# Side-chain replacements in a minibinder against carbonic anhydrase

The target is carbonic anhydrase.

Target sequence: MTDSRLIQHLAAQNKNYSDSYSSKGIPGQAGKGLLLLTCMDSRIVPHEIFGLEIGDMKVIRNAGGQLNPEVEKDIVLASHILNCHTIVILPHTKCAMASMALEDIQRKLTDLSNLDFSNFNPRMIHDAETKLESDVLSLQNNPMLKEGVQVFGAVYDVDTGEVNWIE

Starting binder sequence: KKYKLKNKDKKKILRVLKKKYKLYEKYGKEEFYSFSAYLLMIKFLEQHGVDVSDLPNIKDYDEYEKYEDKMAKILKKFLKKQ

Predicted structure:
Amino acid sequence: MTDSRLIQHLAAQNKNYSDSYSSKGIPGQAGKGLLLLTCMDSRIVPHEIFGLEIGDMKVIRNAGGQLNPEVEKDIVLASHILNCHTIVILPHTKCAMASMALEDIQRKLTDLSNLDFSNFNPRMIHDAETKLESDVLSLQNNPMLKEGVQVFGAVYDVDTGEVNWIE
Amino acid sequence: KKYKLKNKDKKKILRVLKKKYKLYEKYGKEEFYSFSAYLLMIKFLEQHGVDVSDLPNIKDYDEYEKYEDKMAKILKKFLKKQ
Repeated sequence: MTDSRLIQHLAAQNKNYSDSYSSKGIPGQAGKGLLLLTCMDSRIVPHEIFGLEIGDMKVIRNAGGQLNPEVEKDIVLASHILNCHTIVILPHTKCAMASMALEDIQRKLTDLSNLDFSNFNPRMIHDAETKLESDVLSLQNNPMLKEGVQVFGAVYDVDTGEVNWIE
Repeated sequence: KKYKLKNKDKKKILRVLKKKYKLYEKYGKEEFYSFSAYLLMIKFLEQHGVDVSDLPNIKDYDEYEKYEDKMAKILKKFLKKQ
């Protein structure tokens, strides 16, 4: 019921957006050569926080803004054929993935449902600084990444909107 | 032959690997590795003279997770000597 009314709202807003659409013919490749890996957190609006336009940047989002095997494959692909020469890994402050242990999440999900989550293994973050530093170092040294690609890390502060770059 | 890690990166990588190993001991293997991290560890260990021939090469991209425990044992031995 509520979701159906939400979908109708999204459709109406999309009609307004498409009726005034002015970005026909923008290429699919990233215009600034930029790829951002960040969290799915709804408080992050990637193009706005960097003052970018449609077509400038590719964005990958997941739980925690962290590397995993599928993200790594996407980044390698983008570096070779999608004009991405600069990669930014951008987790955020007050991240849910950094606040709970795996066993606690599994127990909570099991208690809230009638399903067994003991083999459900999302990637929790137990030391956010170390995880970001490791992800940047690891990706920067991945030999499958196109030569010359640069990797940077930063933390987005969800309370101030600031991006704090690391080494 | 793969590219060679720079000395400034080696010190930073060692610091990060020590922290990651402590996290692995406490929280388990899924907090420890990604594909890029696996490749970094192999390269780092090779350049420090450690035998990594029992670990899959870069061409086994989708299967590296099966070797995380073996990697951890090799890394533990190396880190005790640092």

All structures and effects described here are computed predictions, and none has been confirmed by experiment.

## Helix 1 and the binder's loops

Trial 1, Y3H+L23A, leaves computed binding about level with the starting design. Binder Y3, in the N-terminal loop, rests on target P143, and L23 in helix 1 lies against target D127 and T130. Neither smaller side chain keeps a steady contact, which suggests that these contacts contribute little at this stage. The starting sequence remains the working design.

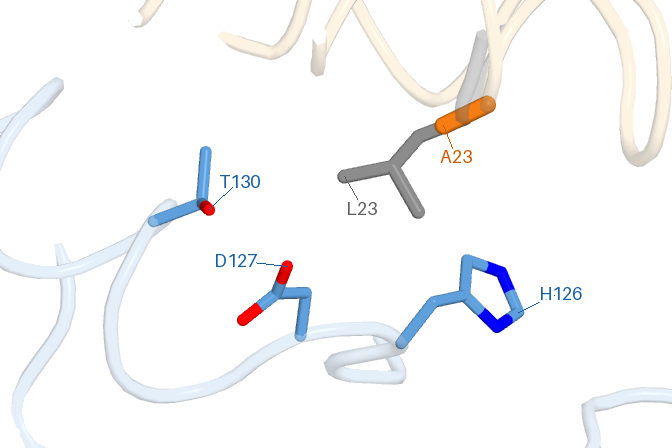
L23A near target H126, D127 and T130, with the old side chain in gray, the new one in orange and target residues in blue. In every panel, a dashed line is a polar contact in that particular model; the description keeps to bonds found in a majority of the models.

In trial 2, V16I+I58V, the predicted effect is neutral, and the pair is set aside. In helix 1, I16 keeps the valine's contacts with target E133 and S134 but not L137. The shorter loop residue V58 retains target M144 and loses P143. Both exchanges preserve hydrophobic, β-branched character, which may explain the tolerance.

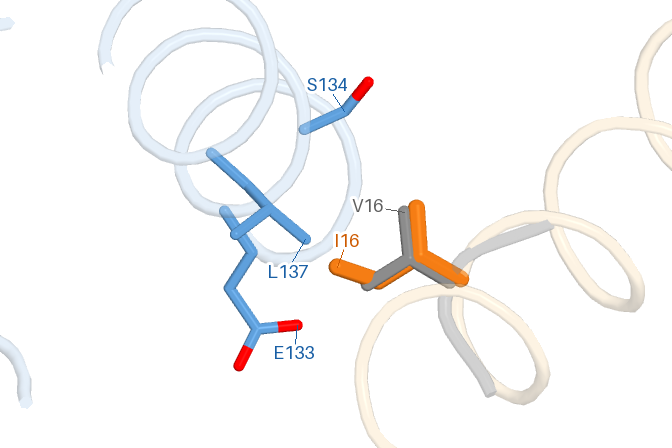
V16I beside target E133, S134 and L137.

Trial 3, L23R+Y27K, gives a predicted loss and is discarded. Long, positively charged side chains replace the helix 1 residues lying against target H126, D127 and T130. The binder can no longer be placed with confidence, so the new contacts and the cause of the loss are uncertain.

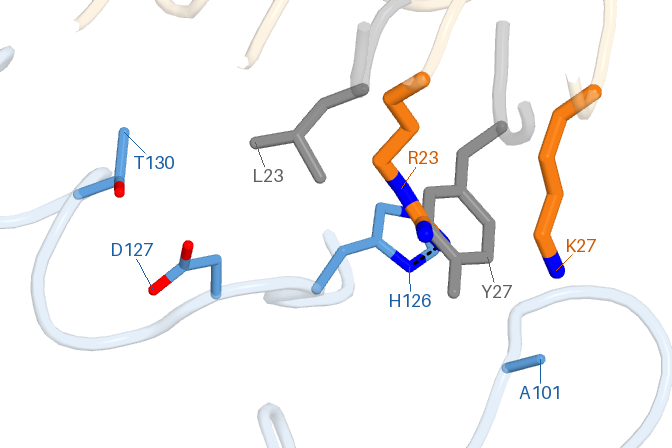
L23R+Y27K with target A101, H126, D127 and T130.

## The helices facing target E133 to M144

With A37L+E65P in trial 4, computed binding goes up sharply, and this becomes the working design. In helix 2, A37 only grazes target S138, whereas leucine reaches far enough to pack against it. Proline in helix 3 gives up the salt bridge from E65 to target R123, but binder E30 now pairs with that arginine, and binder Y33 meets target N68. Fuller packing or a repositioned loop could account for the gain.

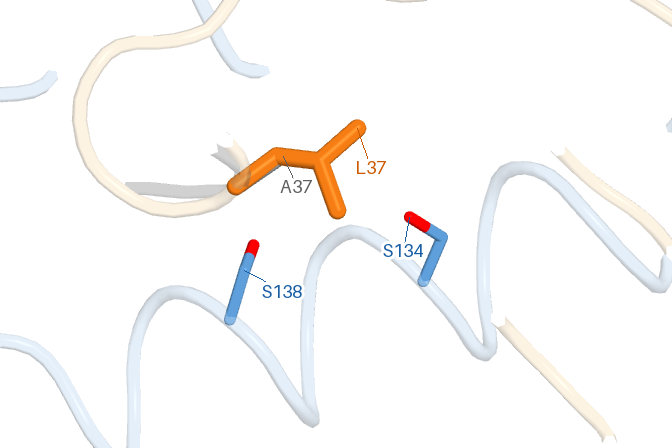
A37L next to target S134 and S138.

Trial 5, V16L+K43I, brings a large predicted gain, and both replacements join the working design. L16 covers the same target residues as valine: E133, S134 and L137. In helix 2, K43 has no steady partner, while I43 settles against target P143, whose nonpolar ring suits an aliphatic neighbor. Binder R15 loses its salt bridge to target E133. Better hydrophobic packing plausibly outweighs this, though neither replacement is tested alone.

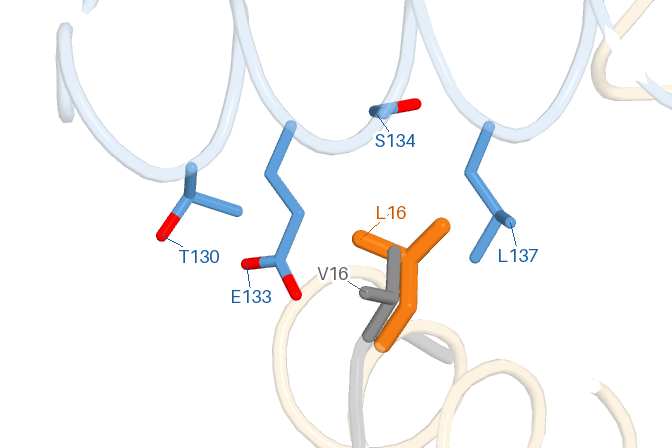
V16L among target T130, E133, S134 and L137.

The pair K12S+I13R in trial 6 makes the modelled interface deteriorate markedly and is dropped. Both original helix 1 residues pack against target L137, lysine presumably through its aliphatic stem, and neither replacement holds that contact. Binder Y3 and L5 also leave target P143 and N141. Uncovering the target leucine may loosen this end of the interface.

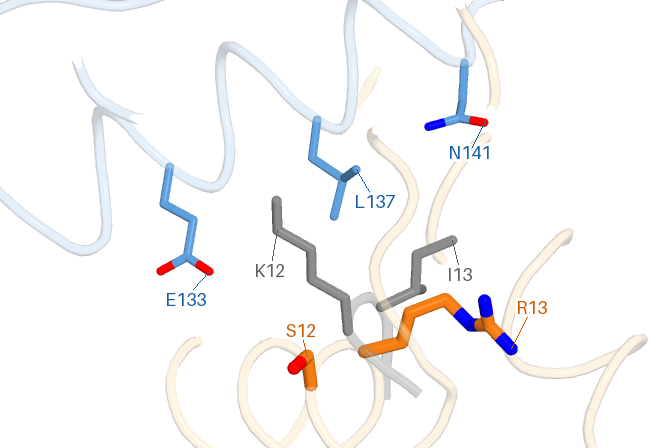
K12S+I13R near target E133, L137 and N141.

## Loop and helix contacts around target P69 and P143

For Y33F+I58Y in trial 7, the predicted effect is negative, so the working design stands. Binder loop residue Y33 lies across target N68, P69 and R123, whereas phenylalanine merely brushes R123. Binder S34 also loses its hydrogen bond to target E72. Y58 keeps the isoleucine's contact with target M144, so the contacts point more toward position 33.

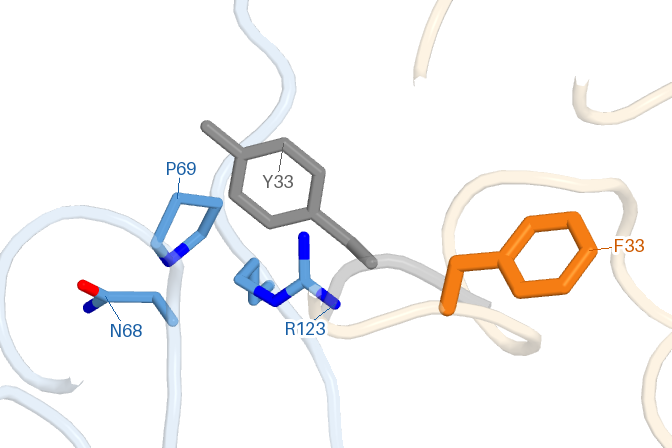
Y33F beside target N68, P69 and R123.

Trial 8, K20Q+L39D, produces a large predicted loss and is not kept. Position 20 in helix 1 is marginal to the interface with either residue. L39 in helix 2 sits on target P143 and M144, but aspartate makes no steady contact, and the binder shifts. A carboxylate is costly to desolvate against nonpolar groups, making L39D the likelier cause.

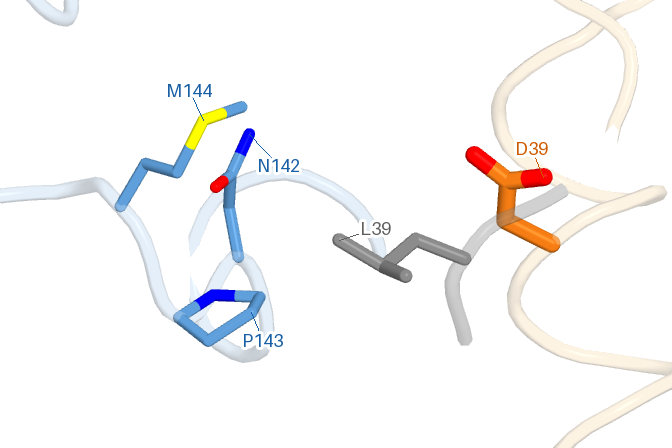
L39D facing target N142, P143 and M144.

## Helix 1 and its partners along target H126 to L137

Computed binding goes down steeply in trial 9, L16T+Y27L, which is discarded. Threonine retains target S134 but loses the leucine's contacts with E133 and L137, consistent with a need for nonpolar bulk. L27 still touches target H126, although binder E31 no longer hydrogen-bonds to that histidine, and binder Y33 leaves target N68 and P69.

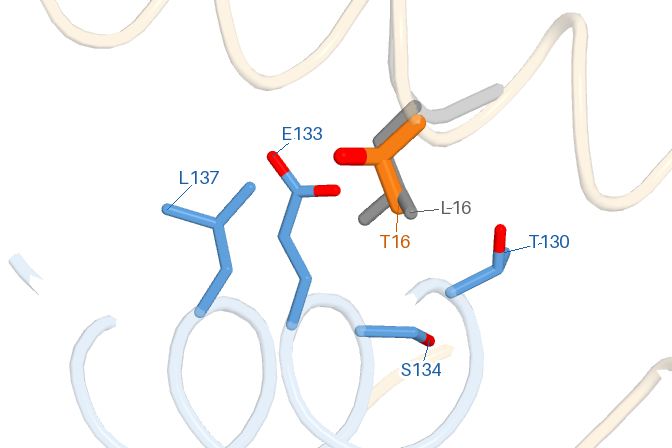
L16T with target T130, E133, S134 and L137.

In trial 10, K12I+L16I, the modelled interface deteriorates substantially, and the working design is unchanged. I12 has only a glancing contact with target L137, where lysine packs against it. I16 retains all the leucine's partners, so the contacts explain little of the loss. Reduced reach or the lower helix propensity of β-branched residues may contribute.

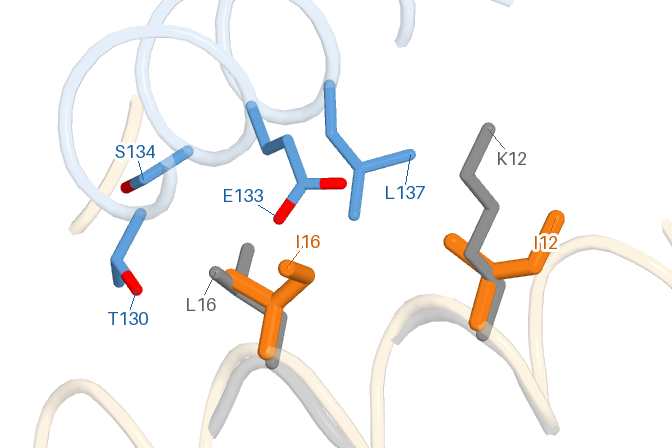
K12I+L16I near target T130, E133, S134 and L137.

Trial 11, Y27L+D62E, has a strongly negative predicted effect and is set aside. Binder D62 in helix 3 forms a salt bridge with target K73, despite the like charge of target E70 nearby. The binder shifts, leaving E62 without a steady partner and L27 away from target H126. Either replacement could drive the movement.

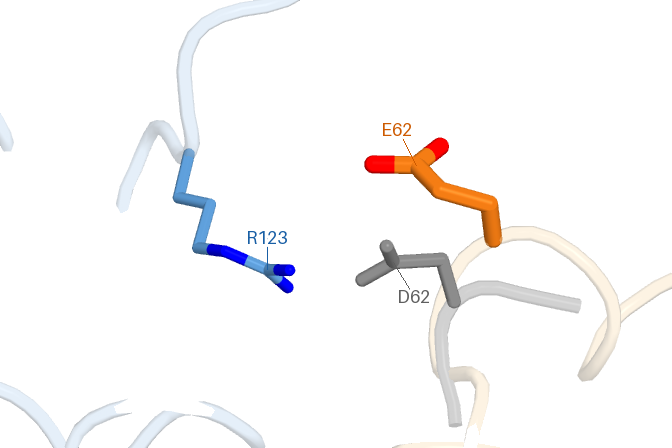
D62E with target R123, the old binder superimposed on the new pose.

A large predicted loss follows K19Y+Y27F in trial 12, and neither is retained. Binder K19 touches target T130 and forms a salt bridge with target E133. Tyrosine packs on target D127 and T130 but cannot supply the charge, and binder L23 loses those same partners, perhaps through crowding. F27 preserves the contact with target H126.

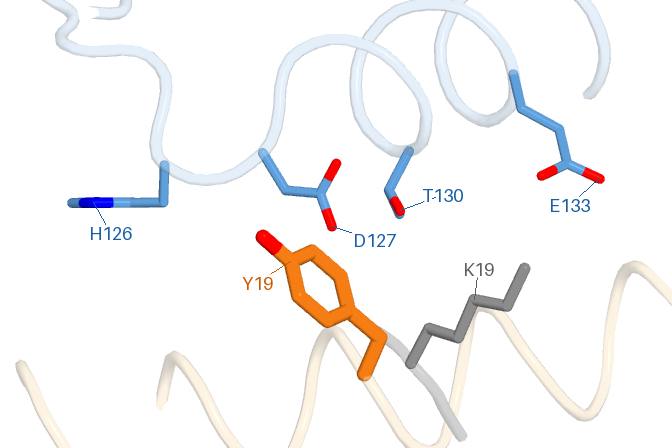
K19Y among target H126, D127, T130 and E133.

## The central loop and surrounding contacts

With E31Y+F35Y in trial 13, computed binding goes down considerably, and the pair is dropped. Binder loop residue E31 hydrogen-bonds to target H126, while Y31 finds no steady partner. In helix 2, Y35 keeps the phenylalanine's backbone hydrogen bond to target E72 and its packing on target M144. The lost bond may matter, as may binder L16 slipping off target E133 and L137.

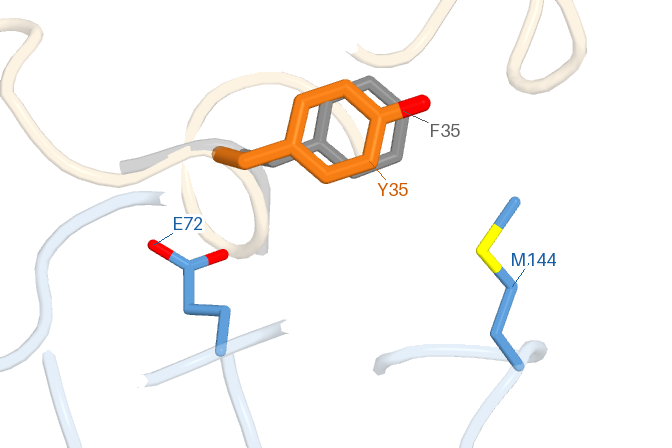
F35Y beside target E72 and M144.

Trial 14, Y33D+Y61F, yields a predicted loss and is not carried forward. D33 trades the ring's packing for a backbone hydrogen bond to target R123 and a salt bridge to target K131, close to the negative charge of target D135. In helix 3, Y61 hydrogen-bonds to the backbone of target P69 and packs against target P69, K73 and M144. F61 holds none of these steadily, suggesting that the hydroxyl anchors the ring.

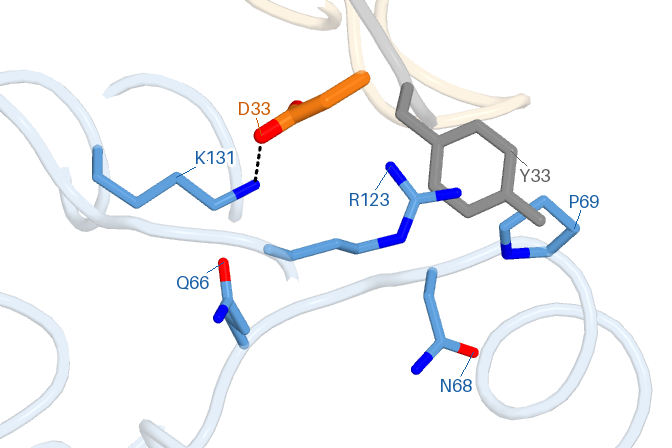
Y33D with target Q66, N68, P69, R123 and K131.

## The N-terminal segment and its neighbors

The predicted effect of K12L+K19R in trial 15 is strongly negative, leaving the working design in place. R19 reproduces the lysine's contact with target T130 and salt bridge to target E133, while L12 only skims target L137. This fits a preference for lysine at position 12, but hardly explains the size of the loss.

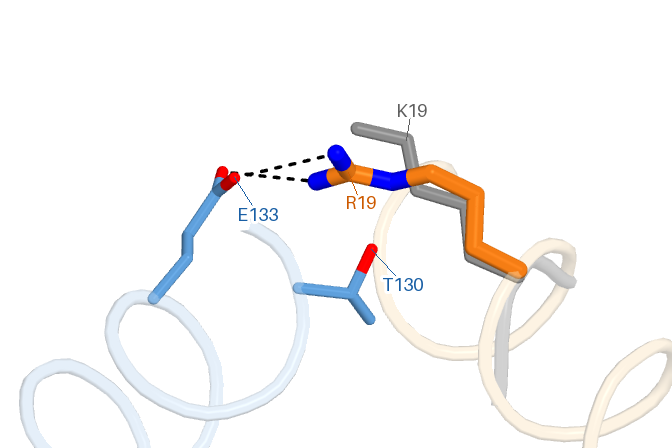
K19R next to target T130 and E133.

In trial 16, Y3F+L37A, the modelled interface deteriorates sharply, and the pair is discarded. F3 rests on target P143 as tyrosine does, and position 37 now only grazes target S134 and S138 with either side chain. Further off, binder L16 loses target L137, and binder E31 loses its bond to target H126. L37 may help position its neighbors, but the local contacts leave the result unexplained.

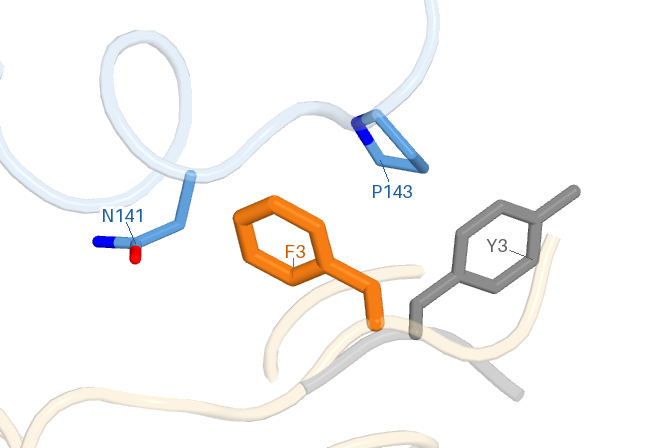
Y3F beside target N141 and P143.

## What the target wants from a binder

The best design is that of trial 5, carrying V16L+A37L+K43I+E65P. It shows a large predicted gain over the start, and its interface is modelled with confidence.

Final binder sequence: KKYKLKNKDKKKILRLLKKKYKLYEKYGKEEFYSFSLYLLMIIFLEQHGVDVSDLPNIKDYDEYPKYEDKMAKILKKFLKKQ

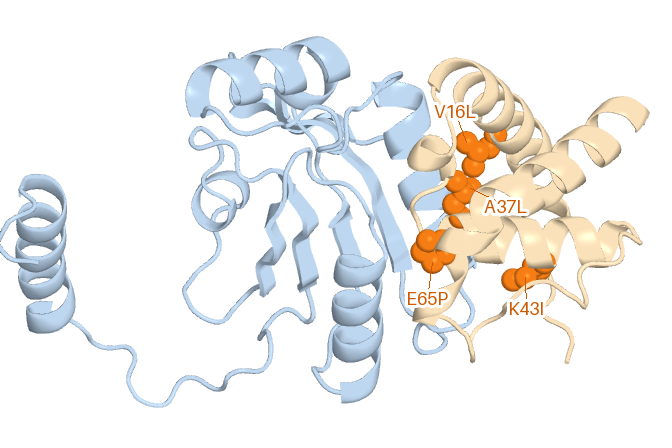
The final complex, with the target in pale blue, the binder in pale orange and side chains that differ from the start as orange spheres.

The predictions favor nonpolar cover on two parts of the target. Binder L16, I13 and the stem of K12 lie against target L137, while binder F35, L39, I43 and I58 cover target P143 and M144. Between them, binder L40 meets target S138 and N141. L37 and P65 are favored as a pair; since the replacements come in pairs throughout, individual preferences remain inferences.

Around this packing, the predictions favor keeping specific polar partners. Binder S34 and S36 and the F35 backbone hydrogen-bond to target E72. Binder K19 supplies a positive charge for target E133, and binder D62 a negative one for target K73. Binder Y27 and E31 meet target H126, while tyrosines at binder positions 33 and 61 flank target P69.

The predictions argue against aspartate facing target P143 and M144, small polar residues beside target L137, and loss of the charge at binder position 19. Even similar-looking replacements call for caution: every tested pair that alters binder K12, Y27, Y33 or Y61 gives a predicted loss.